Design review: a minibinder against a Bacteroidota host attachment protein

The target was a host attachment protein from Bacteroidota, or possibly one domain of it.

Target sequence: MKSKKHLGIWMDYSSADLIDPGHKKARTIESEFSPVVKEEALKKGEKHMHHKEQQLQEVYFKAIADQAAGYEQVLLFGPTDAKSEFHHYLKNEERFKQVKMALQSTDKMTENEKNAFVKKHFNL

Starting binder sequence: QRRRLRRVQRYLERQRDWFRAYYQRQAERRGETGPAGAARAAAQAERAFLRFRRLFLREFRRQ

Predicted complex (target, then binder):
Amino acid sequence: MKSKKHLGIWMDYSSADLIDPGHKKARTIESEFSPVVKEEALKKGEKHMHHKEQQLQEVYFKAIADQAAGYEQVLLFGPTDAKSEFHHYLKNEERFKQVKMALQSTDKMTENEKNAFVKKHFNL
Amino acid sequence: QRRRLRRVQRYLERQRDWFRAYYQRQAERRGETGPAGAARAAAQAERAFLRFRRLFLREFRRQ
């Protein structure tokens, strides 16, 4: 069974890369709120589109949380406010009450830069 | 009236940024990270945004 100690999550509103330094390959979770979905929702009205966006953001955040569950320490980073909103979402989650969380604003990064940033943060 | 127009303009600019970010991210996932890939992503985003804006303005005028 693999240890769940350190997890980095690079995210914006459309996708999240989950980076466990103990794993070879990062996982990516995408929001279901795509251009097609956005356009189709807009045809039913702007208010409907924004409600749909919020619904799917909650689904997106939940998917990330389910994969982050059980980690001892989590770093949230990325270029947008998505990480702050996700952090707020996690504060309402019992599963994350004991998780050590850090937030860092960063510019856009390559895959290698993300991996290095996570290892540096956790002193690995 | 003028305040409403400026609010709509800022809203649409935020929507343009949303499309730009989305297609840029998709290009990165496909390994299309050079200048040509960035240009293609920008063109995709602009086309999608203009389609969105056309639909939005049609709906906005009905309200």
């Amino acid at each position: 069974m693999k240890s769940k100690k350190h997890l980095g999550i690079w995210m914006d509103y459309s996708s999240a890369d989950l980076i466990d330094p103990g794993h070879k390959k990062a996982r990516t979770i995408e929001s279901e709120f795509s251009p097609v979905v956005k356009e189709e929702a807009l045809k039913k009205g702007e208010k409907h589109m924004h409600h749909k966006e919020q619904q799917l953001q909650e689904v997106y955040f939940k998917a990330i949380a389910d994969q982050a569950a059980g980690y001892e320490q989590v770093l949230l980073f990325g270029p947008t406010d998505a990480k702050s909103e996700f952090h707020h979402y996690l504060k309402n989650e019992e599963r994350f009450k004991q998780v050590k969380m850090a937030l860092q604003s960063t510019d856009k990064m390559t895959e290698n830069e993300k991996n290095a940033f996570v290892k540096k943060h956790f002193n690995l | 009236q003028r305040r409403r127009l400026r609010r709509v303009q800022r809203y649409l600019e935020r929507q343009r940024d949303w499309f730009r970010a989305y297609y840029q991210r998709q290009a990165e996932r496909r390994g299309e990270t050079g200048p040509a890939g960035a240009a293609r992503a920008a063109a995709q985003a602009e086309r999608a945004f203009l389609r969105f804006r056309r639909l939005f303005l049609r709906e906005f005028r009905r309200q």

All structures and binding effects here were computed, not measured, and would need confirming by experiment.

Round 1 made F19L, Y22L, Q24Y and Q26R in the binder's first helix, and predicted binding fell sharply. F19 and Y22 had rested against target P35, and Q24 against target K108. The variant could not be placed reliably, perhaps because it lost aromatic cover over the proline, though no single swap could be blamed.

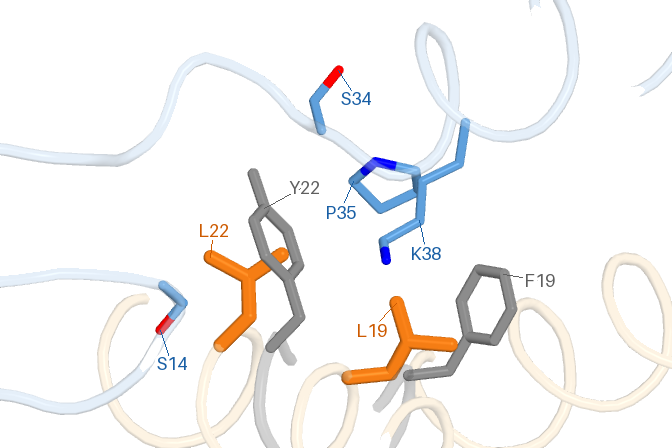
Y22L and F19L near target S34, P35 and K38, with old side chains gray, new ones orange and target residues blue. The close-ups each come from a single predicted structure, whose polar contacts are dashed; the text counts only contacts that most of the models share.

In round 2, Y11W, Y22W, R25V and R29I, applied to the starting design, strongly disfavored predicted binding. R25 and R29 had formed salt bridges with target D17 and E30, which valine and isoleucine cannot make. No dependable complex emerged to show what the tryptophans did.

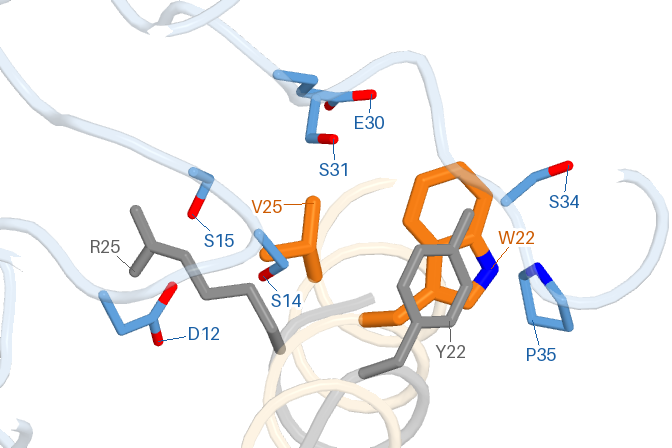
R25V and Y22W near target S15, E30 and P35.

Round 3, F19N with R29F, was a large step backward in predicted binding. It removed the ring lying on target P35 and K38 and the charge paired with target E30. Either loss could have left the binder without a well-defined placement.

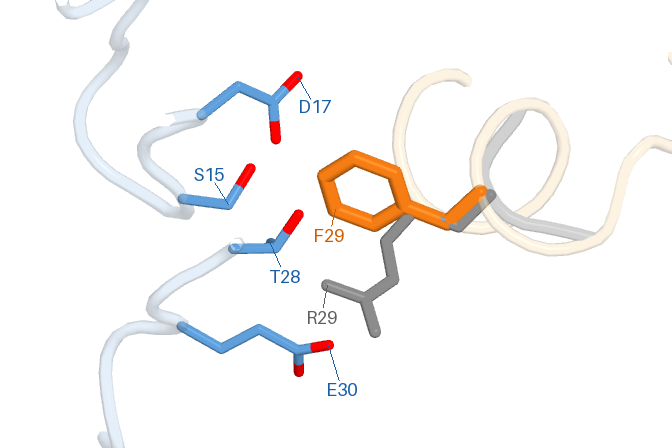
R29F, laid onto the earlier design's pose, near target T28 and E30.

Round 4 tried W18Y, R51Q, F52N and L55F, and modelled binding dropped steeply. W18 had lain across target F33, S34, P35 and K38, while F52, on the second helix, met target K38, L42 and M49. Polar asparagine may have suited that greasy patch poorly, but the new structure was too uncertain to tell.

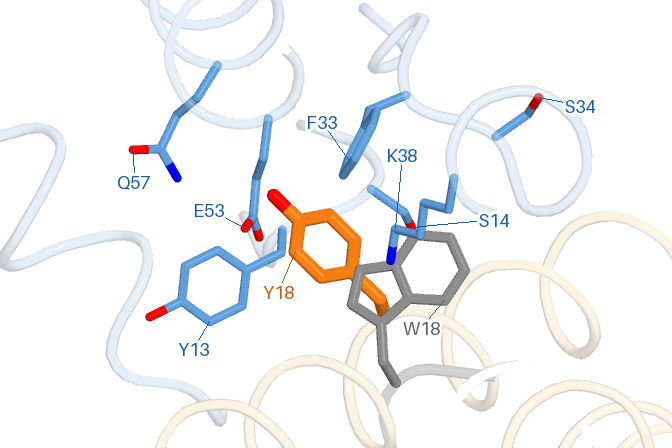
W18Y near target Y13, F33 and K38.

Round 5's R25Y and R29S disfavored predicted binding. The binder shifted, and Y25 met target T28 and E30 in place of arginine's bonds to target S15 and D17. The short S29 found no lasting partner. The new contacts apparently did not repay the lost salt bridges.

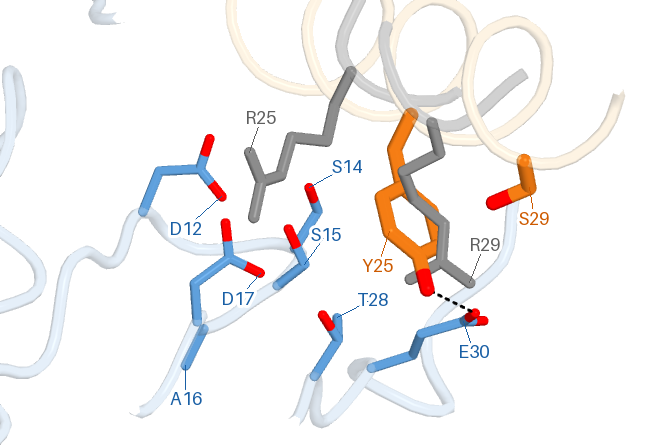
R25Y and R29S near target S15, D17, T28 and E30.

Round 6, R51K with L55W, was a major setback for computed binding. Both original residues had reached from the second helix to target E39, R51 through a salt bridge. Although lysine kept the charge, no reliable arrangement was found, possibly because of the added tryptophan bulk.

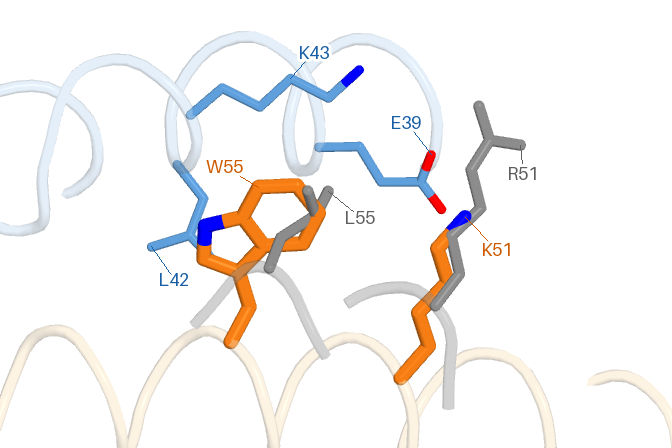
L55W and R51K near target E39, L42 and K43.

With Y11F and R51A in round 7, predicted binding stayed about level, so the starting design was retained. The hydrogen bond to target H50 and the bridge to target E39 disappeared. As the binder moved, F11 settled on target M49, H50 and E53, and binder R4 and R14 paired with target E46 and E53, plausibly compensating.

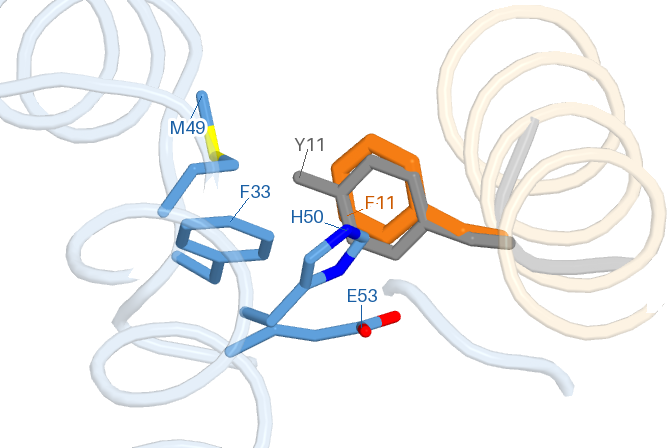
Y11F near target M49, H50 and E53, with the old binder laid onto the new pose.

In round 8, Q9E, Y11F, F56Y and E59Q favored predicted binding, and this variant became the working design. F11 lay against target E46 and M49, Y56 hydrogen-bonded to target E46, and Q59 bonded to the backbone of target L42. E9 had no steady partner. Adding hydrogen-bond donors and removing a negative charge near an acidic surface probably helped, though no swap was isolated.

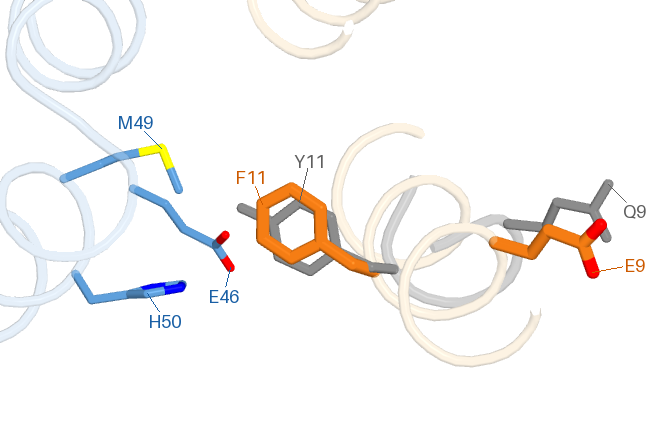
Y11F and Q9E, shown with target E46, M49 and H50.

Round 9, Y23F with Q24F, was neither a gain nor a loss in predicted binding and was not kept. F23 still covered target P35, suggesting that the hydroxyl mattered little. F24 gave up a hydrogen bond to target K108 and only grazed it.

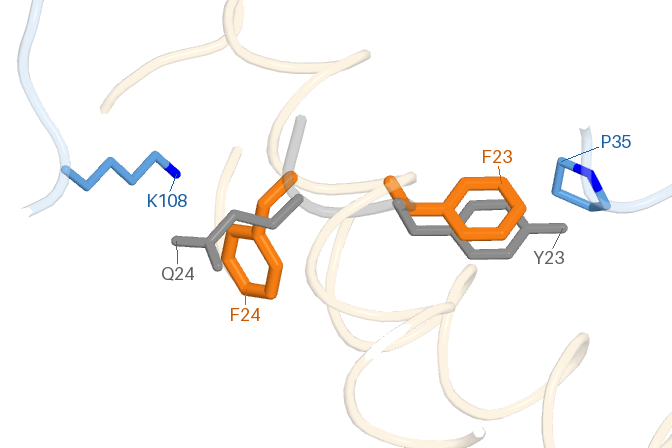
Y23F and Q24F near target P35 and K108.

Round 10 introduced R3E and W18F; predicted binding rose, and both were kept. Position 3 stayed clear of the target, making F18 the likelier cause. The smaller ring retained tryptophan's partners and added target Y13 and S14, suggesting a better fit. Binder R14 also engaged target Y13 and E53, although R25 lost its bridge to target D17.

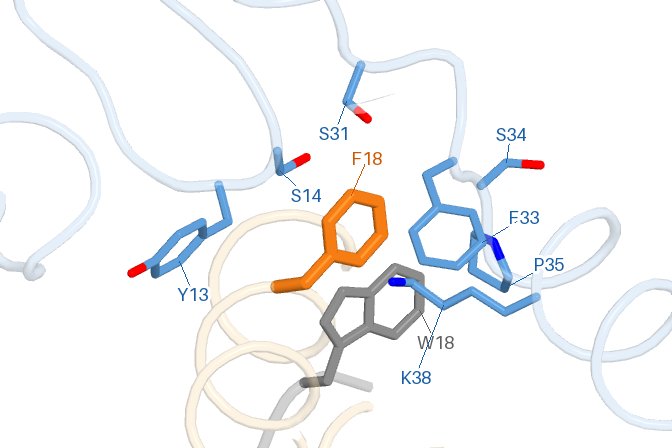
W18F among target Y13, S14, F33 and K38.

Applied to the working design in round 11, F11R, F18N, Q24E and L55E disfavored modelled binding. R11 and E24 formed salt bridges with target E46 and K108, but position 11 left target M49, H50 and E53, and N18 touched only target Y13. The added charge pairs seemed a poor exchange for aromatic packing.

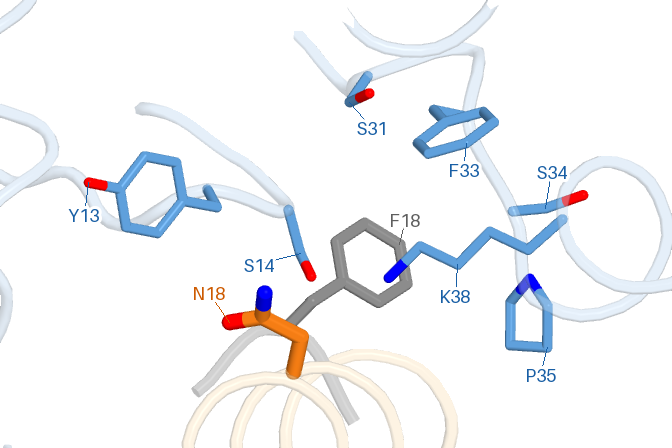
F18N near target Y13, F33 and K38.

Round 12, F18I with R25K, was a step backward in predicted binding. I18 also reached only target Y13, hinting that a branched hydrophobic side chain could not stand in for a flat ring. K25 traded a bridge to target E30 for one to target D12, which may have contributed.

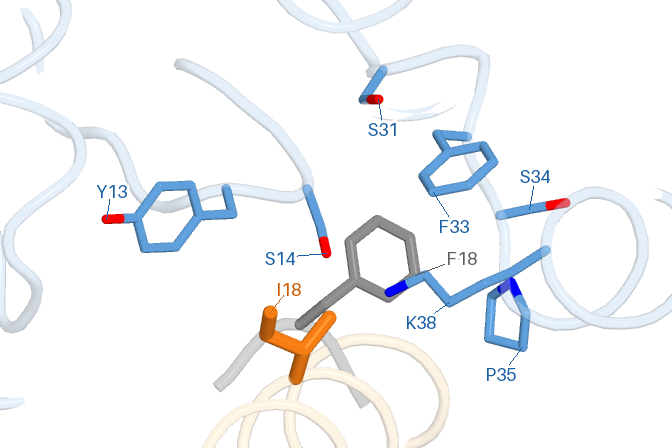
F18I near target Y13, F33 and P35.

After Q15H and L55F in round 13, computed binding went down. H15 preserved glutamine's hydrogen bonds to target K38 and E53 and added contact with target F33, while F55 leaned on target L42 and K43. Binder F18 slipped off target P35, but the contacts gave no clear explanation.

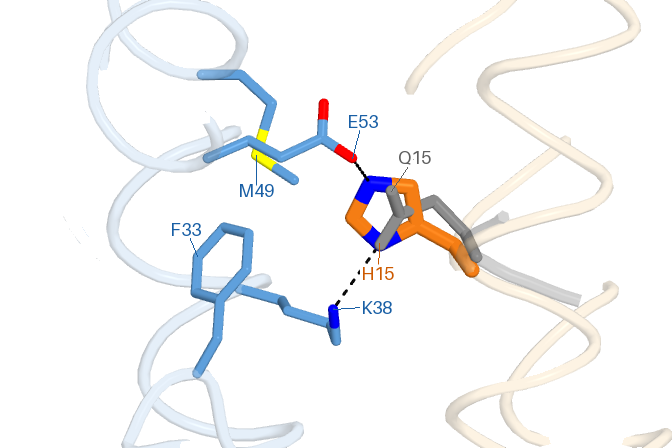
Q15H near target F33, K38 and E53.

Round 14's Q15L, F18E, R51W and Q59A heavily disfavored predicted binding. E18 paired with target K38 but lost most of the ring's packing and brought a negative charge close to target E53. Also gone were the hydrogen bonds of Q15 and Q59 and R51's bridge to target E39, so the damage was probably shared.

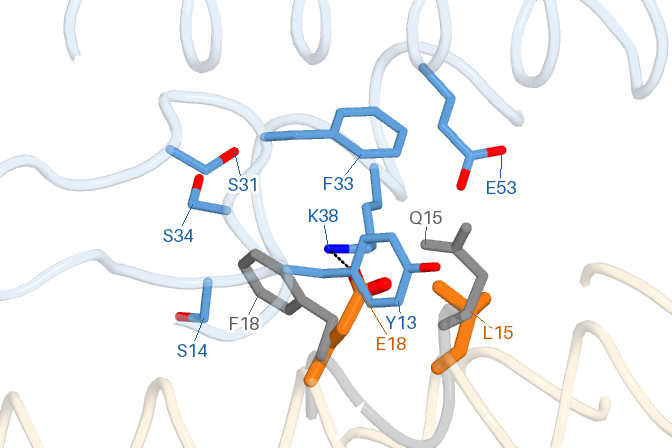
F18E and Q15L near target Y13, K38 and E53.

Round 15, F19L with A21G, improved on the working design in predicted binding and was carried forward. L19 held target P35 while releasing target K38, and G21 only brushed target D12, where alanine had packed. The smaller residues may have let the first helix reseat: binder F18 reached target S31, Y22 gained a backbone hydrogen bond with target S14, and R25 regained target D17.

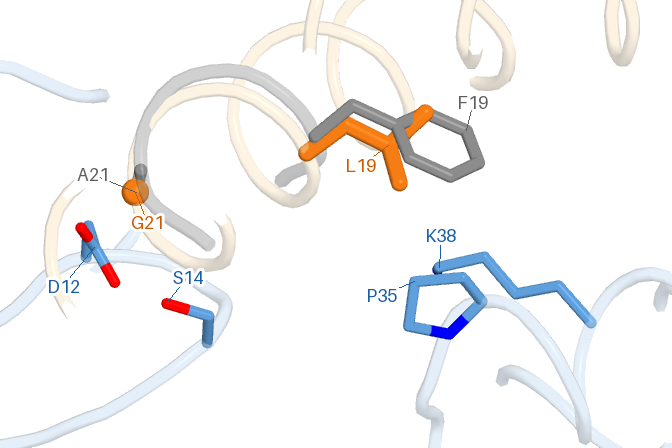
F19L and A21G near target D12, S14, P35 and K38.

Round 16 made R29K, F52L, L55E and R62A; predicted binding went up, and all were adopted. K29 maintained the bridge to target E30, and L52 stayed on target K38 and M49 while leaving target L42. E55 now lay against that leucine, presumably through its methylene groups, and position 62 remained off the interface. These modest changes did not reveal the source of the gain.

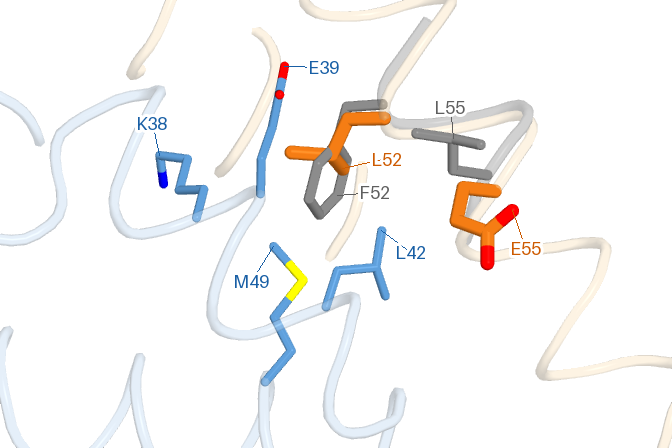
F52L and L55E near target K38, L42 and M49.

In round 17, Q15H, D17T, F18M and Y23L strongly disfavored computed binding. H15 kept its hydrogen bonds, but binder T17 lost target Y13, M18 lost target S14, S31 and S34, and L23 fell away from target P35. Thinner packing along the first helix was the likely cost.

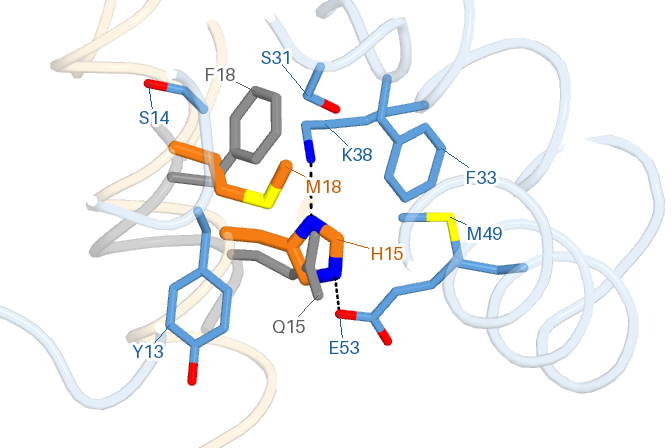
F18M and Q15H near target Y13, F33, K38 and E53.

Round 18, F18W with E55L, was a large step backward in predicted binding. Both swaps restored starting residues. W18 kept all of phenylalanine's partners and added hydrogen bonds to target S31 and the backbone of target Y13, while L55 only skimmed target E39 and L42. The contacts did not explain so large a drop, a reminder that a busier interface need not be a better one.

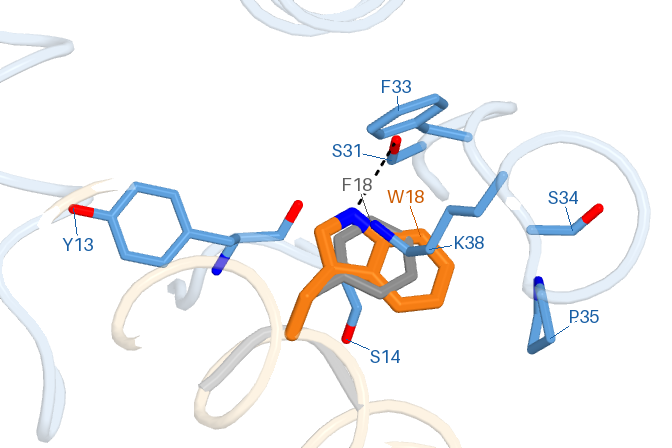
F18W near target Y13, S31 and F33.

Round 19 tried R14L and R25Y, and predicted binding fell sharply. L14 still touched target Y13 but could not bridge to target E53. Y25 again turned to target T28 and E30, giving up the bridge to target D17. Losing both positive charges beside acidic partners was a plausible cause.

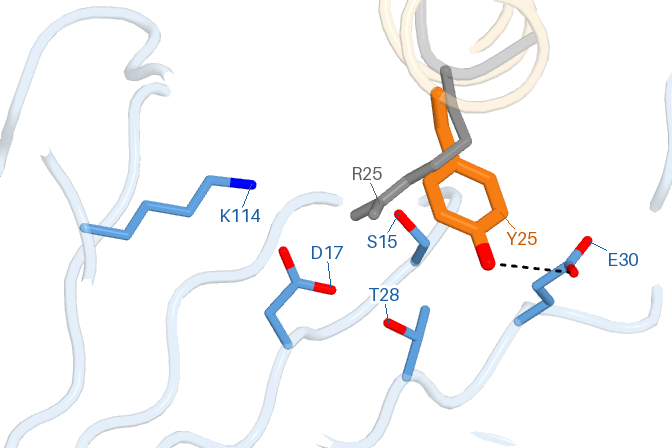
R25Y near target S15, D17, T28 and E30.

The best design was the one from round 16, with a confidently modelled interface and far better predicted binding than the start. It carried R3E, Q9E, Y11F, W18F, F19L, A21G, R29K, F52L, L55E, F56Y, E59Q and R62A.

Final binder sequence: QRERLRRVERFLERQRDFLRGYYQRQAEKRGETGPAGAARAAAQAERAFLRLRREYLRQFRAQ

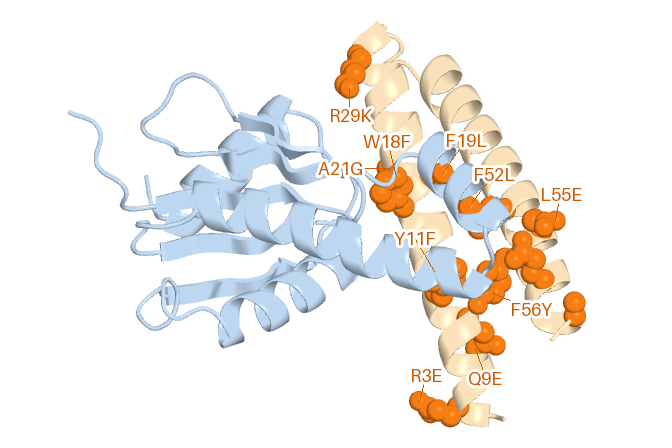
The final complex, with the target pale blue, the binder pale orange and side chains that differ from the start as orange spheres.

The predictions favored a first helix centered on phenylalanine at binder position 18, seated among target Y13, S14, S31, F33, S34 and K38. Every variant that replaced it fared worse, though always alongside other swaps. Around it, they favored F11 against target M49 and H50, leucine at 19 with glycine at 21, and rings at 22 and 23 over target P35. Polar side chains framed this packing: Q15 bonded to target K38 and E53, and positive charges at 14, 25 and 29 faced target E53, D17 and E30.

On the second helix, the favored combination was L52 on target K38 and M49, E55 on target L42, and the hydrogen-bonding Y56 and Q59 near target E46. R51's bridge to target E39 appeared dispensable in one variant. The predictions argued against polar, aliphatic or larger residues at 18, uncharged replacements at 14, 25 and 29, histidine or leucine at 15, and aromatic bulk at 55, with each warning resting on combined swaps.